Student: The target is a SpoIIAA-like protein from Pontibacter.

Target sequence: MELFKSDTCTVDYVEDRLMVQYNRTMQAEEFREGLLEAFRFAMKHHVKQWLFDLRNIGKLSEEEETWLQVQLFPQIMMHLGTGNHVALVVDENCYHDMIKESGLLGLKSYNSFIIINTFCDIQDAINWLDHRQSECA

Starting minibinder sequence: SKFFYLFKQILNLLEALFGSDDEKANREATREFLRRFGKSRGVTEKEIEKVVDKVIDIKKNEGSLEVAQVKIFSAIIQLLFLR

Folding the sequences together gives this model.
Amino acid sequence: MELFKSDTCTVDYVEDRLMVQYNRTMQAEEFREGLLEAFRFAMKHHVKQWLFDLRNIGKLSEEEETWLQVQLFPQIMMHLGTGNHVALVVDENCYHDMIKESGLLGLKSYNSFIIINTFCDIQDAINWLDHRQSECA
Amino acid sequence: SKFFYLFKQILNLLEALFGSDDEKANREATREFLRRFGKSRGVTEKEIEKVVDKVIDIKKNEGSLEVAQVKIFSAIIQLLFLR
Repeated sequence: MELFKSDTCTVDYVEDRLMVQYNRTMQAEEFREGLLEAFRFAMKHHVKQWLFDLRNIGKLSEEEETWLQVQLFPQIMMHLGTGNHVALVVDENCYHDMIKESGLLGLKSYNSFIIINTFCDIQDAINWLDHRQSECA
Repeated sequence: SKFFYLFKQILNLLEALFGSDDEKANREATREFLRRFGKSRGVTEKEIEKVVDKVIDIKKNEGSLEVAQVKIFSAIIQLLFLR
């Protein structure tokens, strides 16, 4: 089910997960609008699984990074409850750079609100999320 | 892609803080985190110690794990972005 679409962002709800894809660098309004739609849907429908396809997202401005940290992430933590799983799919160079800079600990976070894992292959991300759904059912 | 990096690092700090009752270790872990991410932002040692005290106080006094983690996250972000 398509929830949002613009030239640079799609948000779909498929098999009890939100699928957010950015396909190029975008203007600030396009970045926020897609995420806010996904967040509102997740609150209403109690969605616990997210996949972000960030392979083509490009750079975010400092203003958008600040908005994420100051405005969006606290709201997610406060309103979505526990047990959230987020798979980030990044390009292969970014994936290896994360390992070089921070080791394997830079790929995954583990926290009662949100477990985040990072992949360079979208099917690996889907498989990881599928394993979590099976455990929660 | 670095916008998830800070978020992931704060989540990892929160897991360490709530995975241990060793207050000295928790203070030091928080202090080192704030030094690491605050250095380029001009954050002083005095400001860091105030936030370290606040983080430990929230951990001790907030009965809800969820609310405590949100409050600590917000305190860290306020220091780094909104001083």

All structures and outcomes here come from computational prediction, with nothing measured in an assay. What does the first swap, K8H in the binder's helix 1, do?

Tutor: It is predicted to be deleterious. K8 hydrogen-bonds to target T118 and the G106 backbone, and rests against S109 and I116. With histidine, the binder cannot be placed reliably, so there are no new contacts to interpret. The starting design remains the parent sequence, on which the next swap is made.

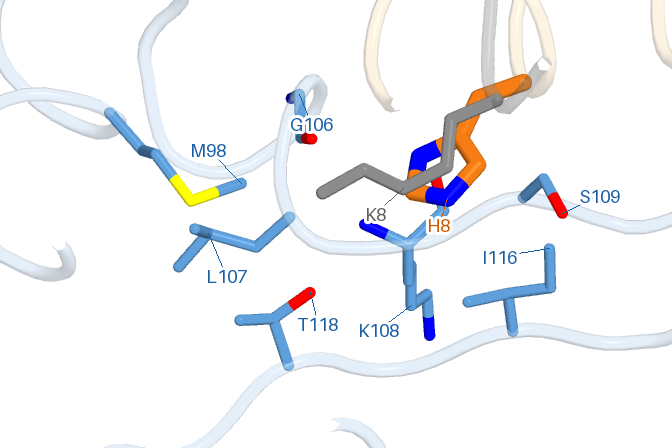
K8H near target G106, S109, I116 and T118, with the old side chain gray, the new one orange and target residues blue. Here and below, any dashes link polar atoms that lie close in one sampled model; the text goes by what most predictions agree on, which may be fewer bonds.

Student: What about K8I at the same position?

Tutor: The modelled interface improves greatly. Isoleucine gives up lysine's hydrogen bonds but still touches target S109 and I116. Binder Q9 now bonds to the target's G106 backbone and binder Y5 reaches M98 and E101, though binder N12 leaves S109. A branched hydrophobic side chain probably suits the surface around I116 better than a charged one. K8I enters the parent sequence.

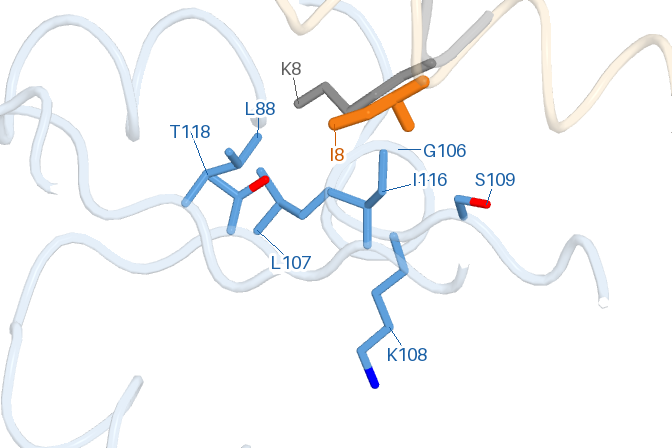
K8I beside target G106, S109, I116 and T118.

Student: How does I77N, in helix 4, fare?

Tutor: It is predicted to be neutral. I77 lies against target Q69 and V70. Asparagine loses V70 but stays on Q69 and hydrogen-bonds to its backbone, while binder E15 gains a bond to target N111. The polar gains may offset the lost packing. The parent sequence keeps I77.

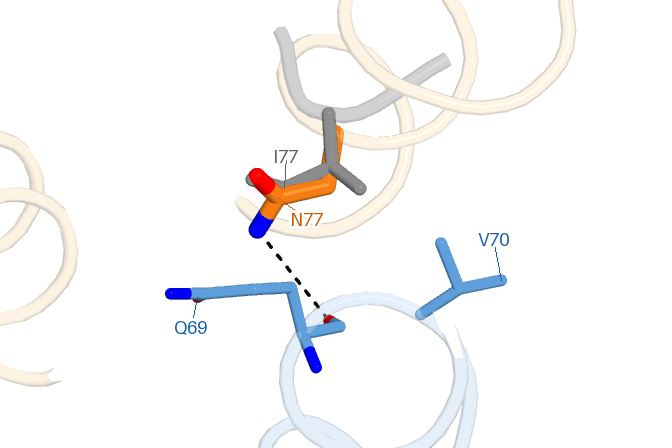
I77N with target Q69 and V70.

Student: And methionine there, I77M?

Tutor: Predicted affinity is about the same. Methionine also keeps target Q69 and loses V70, without asparagine's backbone bond. Elsewhere, binder L11 gains target I116 while binder F7 loses target M77. A longer, flexible side chain seems to offer no net advantage, and it is not kept.

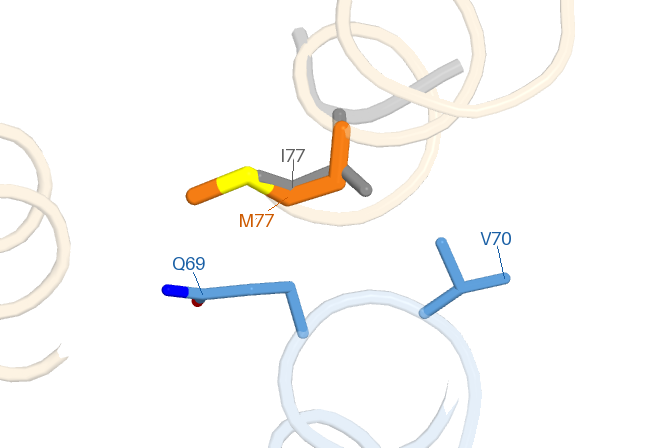
I77M with target Q69 and V70.

Student: Back in helix 1, what comes of E15Q?

Tutor: The modelled interface holds steady. Glutamate and glutamine both only graze target Y110, N111 and S112, which may be why removing the charge matters so little. E15 stays.

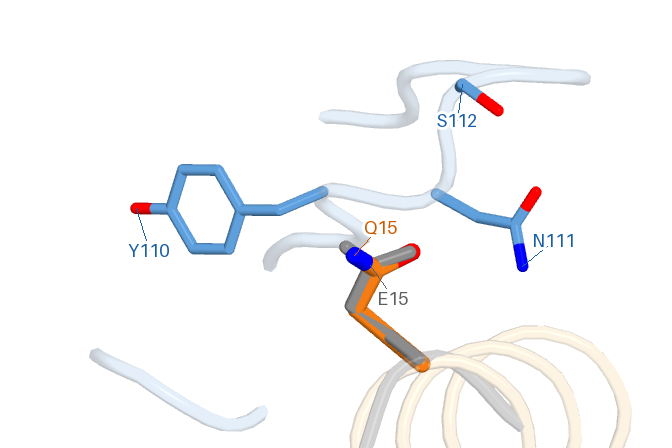
E15Q near target Y110, N111 and S112.

Student: The next round puts S1H at the binder's N-terminus. What happens?

Tutor: Predicted affinity decreases. Serine sits at the fringe of the site, brushing target I57, G58, L60, D91 and C94, and histidine brushes only G58 and C94. Such faint contacts don't explain the loss well. The parent sequence retains serine.

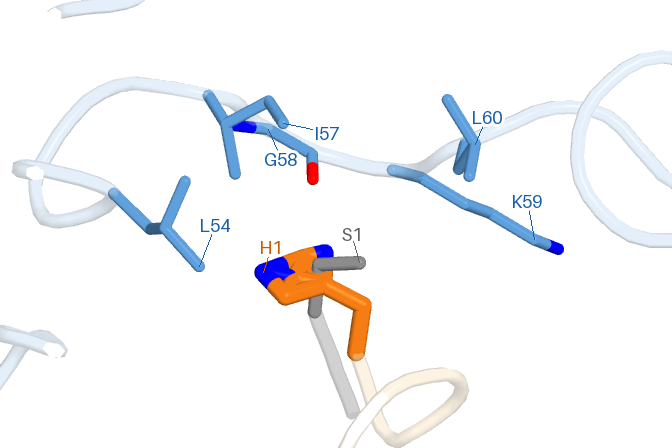
S1H beside target I57, G58, K59 and L60.

Student: What does reversing a charge in helix 4 with E66R do?

Tutor: It brings a predicted gain. Glutamate hardly reaches target M78 and T82, whereas arginine lies along M78 and hydrogen-bonds to its backbone. That plausibly reflects arginine's long aliphatic stem and a tip that can donate to a carbonyl. Binder I8 and N12 also pick up target K108 and S109 respectively, although binder Q69 loses its bond to N111. E66R is carried forward.

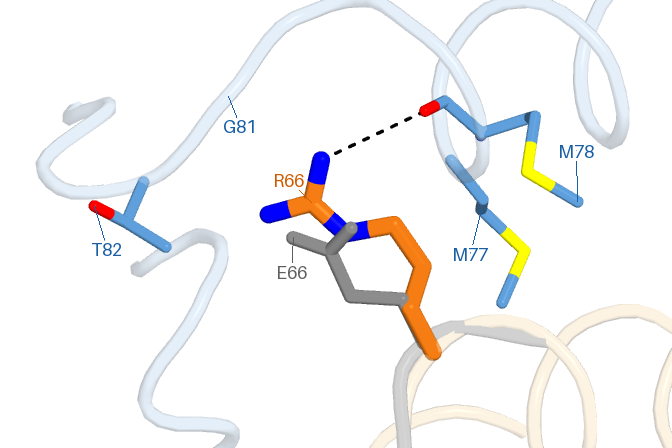
E66R with target M77, M78, G81 and T82.

Student: And K2Q, just before helix 1?

Tutor: This swap is predicted to be neutral. K2 touches target C94 and forms a salt bridge with E101, while glutamine makes no lasting contact. The bridge apparently adds little, as is common for charge pairs exposed to water. K2 remains.

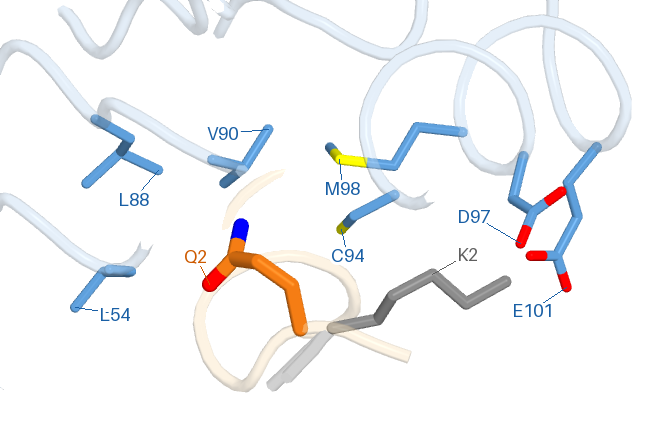
K2Q near target C94, D97, M98 and E101.

Student: What follows from F7V in helix 1?

Tutor: The modelled interface deteriorates. F7 spans target F73, M77 and I116, but valine reaches only F73. Binder F4 shifts too, trading target F52 and F73 for V90 and M98. Valine is probably too short to fill this hydrophobic patch, so the parent sequence keeps F7.

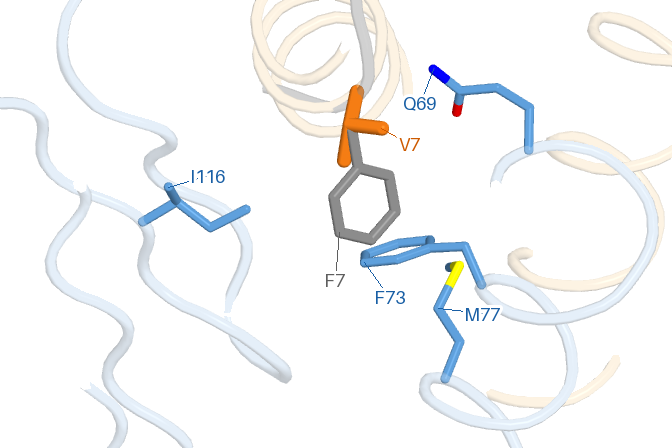
F7V among target Q69, F73, M77 and I116.

Student: One helical turn along, how does L11Y do?

Tutor: It gives a predicted loss. L11 sits against target S109, N111 and I114. Tyrosine keeps the last two and exchanges S109 for M77, while binder R36 loses its bond to the target's E101 backbone. The larger ring may fit poorly beside this target loop. The swap is dropped.

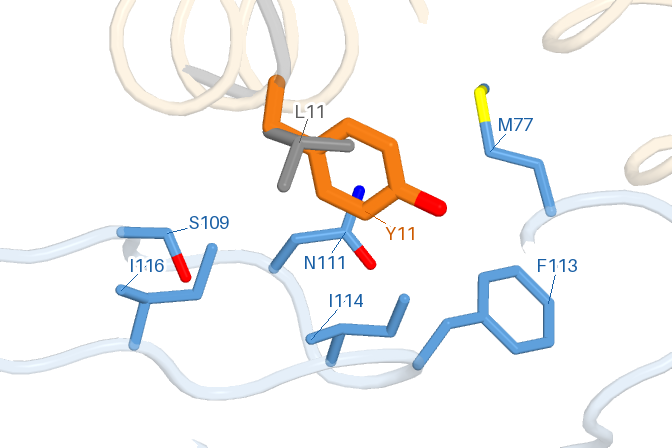
L11Y with target M77, S109, N111 and I114.

Student: What about F4H, near the start of that helix?

Tutor: There is little change in predicted affinity. F4 nestles among target F52, L54, F73 and L88. Histidine keeps L88 and meets V90 and M98 instead of the others. This alternative packing may compensate, but it offers no advantage, and F4 stays.

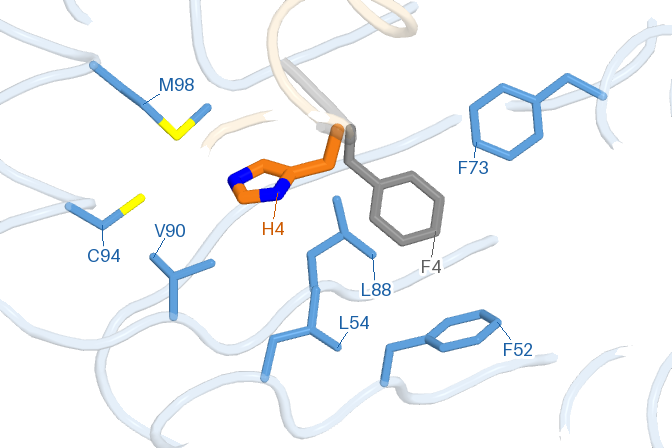
F4H among target F52, L54, F73, L88, V90 and M98.

Student: What is the result of F73R in the binder's helix 4?

Tutor: It is predicted to be deleterious. The binder's phenylalanine covers target F73, P74 and M77. Arginine loses P74 while hydrogen-bonding to both the side chain and backbone of target Q69, and binder N12 and E15 lose contacts at target S109 and Y110. The new bonds probably cannot repay the cost of putting a charge on a nonpolar surface. Phenylalanine is retained.

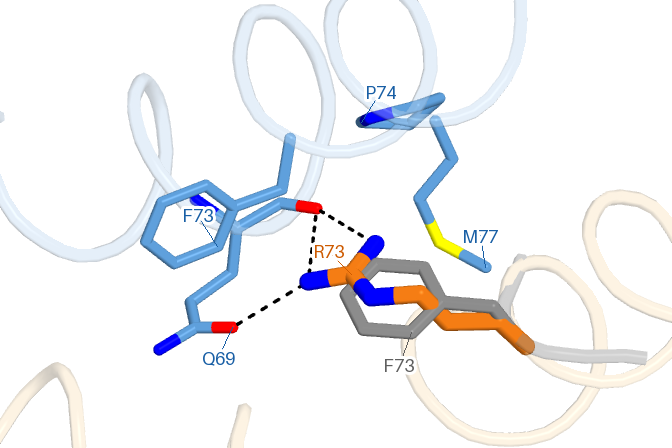
Binder swap F73R facing target Q69, F73, P74 and M77.

Student: Returning to position 11, what does L11F do?

Tutor: Predicted affinity decreases sharply. Phenylalanine keeps target N111 and I114 and adds M77 and F113, but loses S109. Binder I8 and N12 also lose their hold on target K108, S109 and Y110, though new hydrogen bonds form elsewhere. Together with tyrosine, this suggests that an aromatic ring here disturbs the fit of helix 1 against the loop. L11 stays.

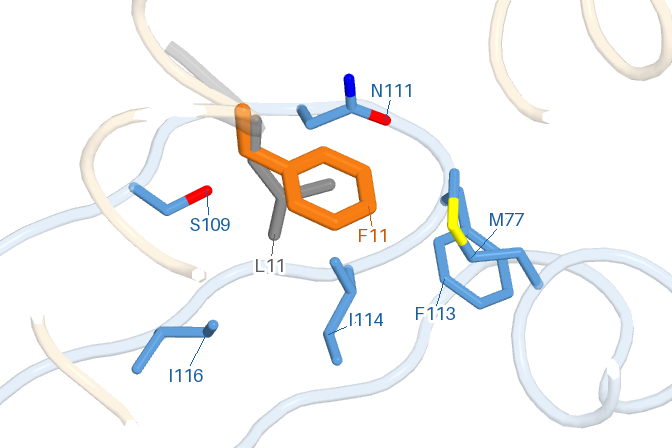
L11F with target M77, S109, N111, F113 and I114.

Student: How does I77T in helix 4 turn out?

Tutor: The modelled interface improves. Threonine gives up target V70, stays against Q69 and hydrogen-bonds to its backbone. Binder E15 and Q69 gain bonds to target N111 and binder R41 forms a salt bridge with target E62, while binder N12 and R36 each lose a contact. Asparagine makes the same backbone bond without benefit in an earlier parent sequence, so threonine's compact, branched shape or the wider adjustments may matter. I77T joins the parent sequence.

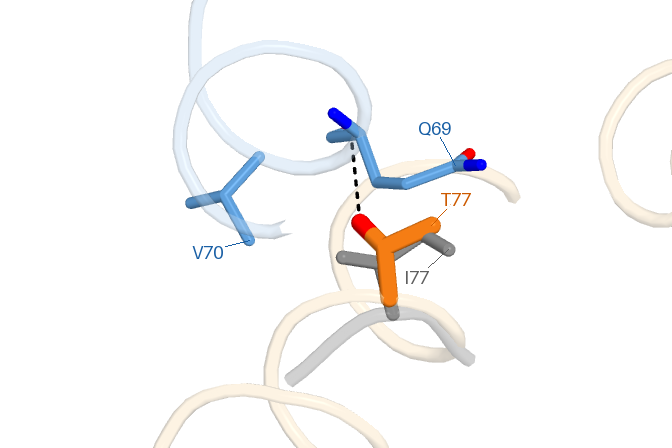
I77T with target Q69 and V70.

Student: What happens with F7Q in helix 1?

Tutor: The result is a predicted loss. Glutamine hydrogen-bonds to target Q69 and still touches F73, but loses M77 and I116, and binder F3 and F4 rearrange. Valine forfeits the same two contacts, which suggests that the ring's hydrophobic reach is what counts. F7 is kept.

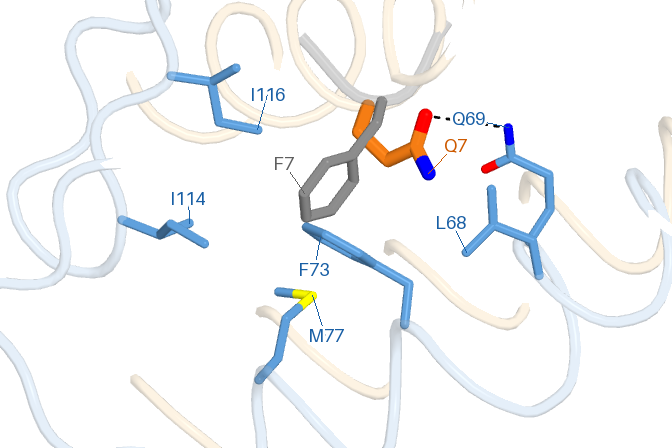
F7Q among target Q69, F73, M77 and I116.

Student: And I8D, next door?

Tutor: Predicted affinity decreases. I8 contacts target K108, S109 and I116, whereas aspartate holds only S109, albeit with a hydrogen bond. Binder Y5 also slips off target M98 and E101. Of the residues tried here, nonpolar isoleucine fares best, so this spot seems to reward hydrophobic packing. The parent sequence keeps it.

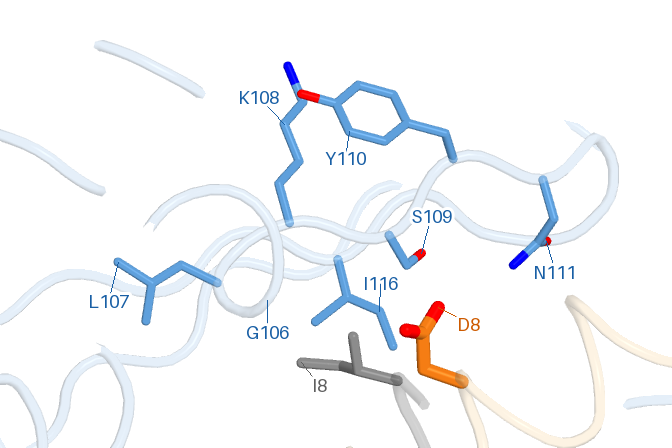
I8D beside target K108, S109 and I116.

Student: What does removing a hydroxyl in helix 1 with Y5F do?

Tutor: It is predicted to be neutral. Both rings lie against target M98, E101 and S102. Tyrosine's hydrogen bond to S102 disappears, and binder R36 gains one to the target's E101 backbone. The ring probably does most of the work. Y5 stays.

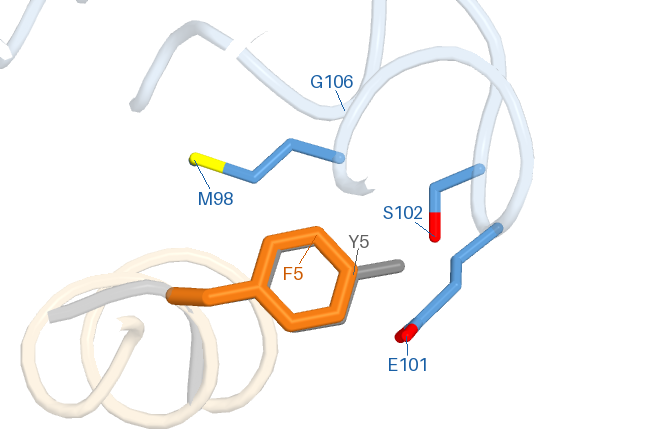
Y5F against target M98, E101 and S102.

Student: And adding a hydroxyl in helix 4, with F81Y?

Tutor: Predicted affinity is essentially unchanged. Tyrosine preserves the contacts with target E65, T66 and Q69 and adds a hydrogen bond to E65. That bond may merely replace one with water, and the swap is not adopted.

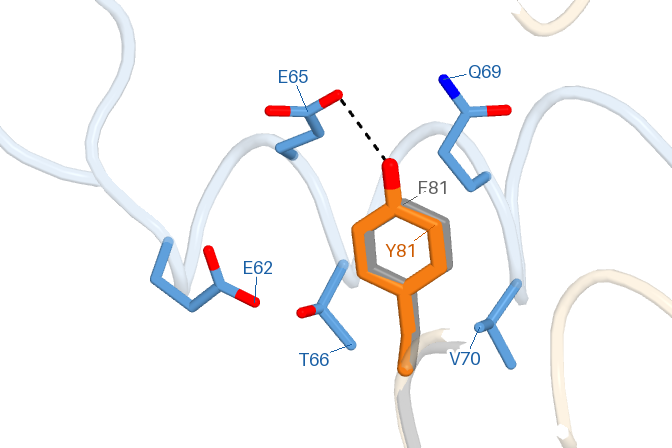
F81Y beside target E65, T66 and Q69.

Student: Which design comes out best overall?

Tutor: The one carrying K8I, E66R and I77T. Its interface is modelled with confidence and is greatly improved over the starting design's.

Final sequence: SKFFYLFIQILNLLEALFGSDDEKANREATREFLRRFGKSRGVTEKEIEKVVDKVIDIKKNEGSLRVAQVKIFSAITQLLFLR

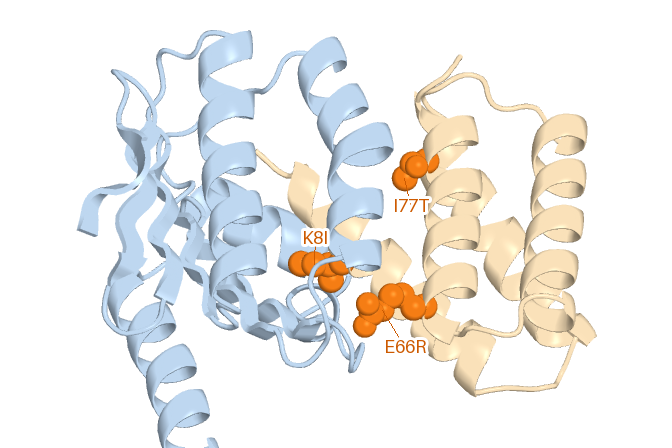
The final complex, with the target pale blue, the binder pale orange and the side chains changed by K8I, E66R and I77T as orange spheres.

Student: So what does this target want from a binder?

Tutor: The predictions favor two helices presenting well-fitted hydrophobic side chains. On helix 1, they favor a large nonpolar ring at position 7 for target F73, M77 and I116, isoleucine at 8 against S109 and I116, and leucine at 11 beside the S109 to N111 loop. Binder F3, F4 and Y5 extend this face, with histidine tolerated at 4 and phenylalanine at 5.

On helix 4, they favor phenylalanine at 73 over target F73, P74 and M77. Flanking it are side chains that combine packing with a hydrogen bond to the target's backbone: arginine at 66 for M78 and threonine at 77 for Q69. The charges at binder positions 2 and 15 each appear dispensable, and 81 accepts either ring tried.

They disfavor small or polar replacements at 7, histidine or a charge at 8, aromatic bulk at 11, arginine at 73 and histidine at 1. Above all, they caution against giving up hydrophobic contact at positions 7, 8 or 73 for an extra hydrogen bond.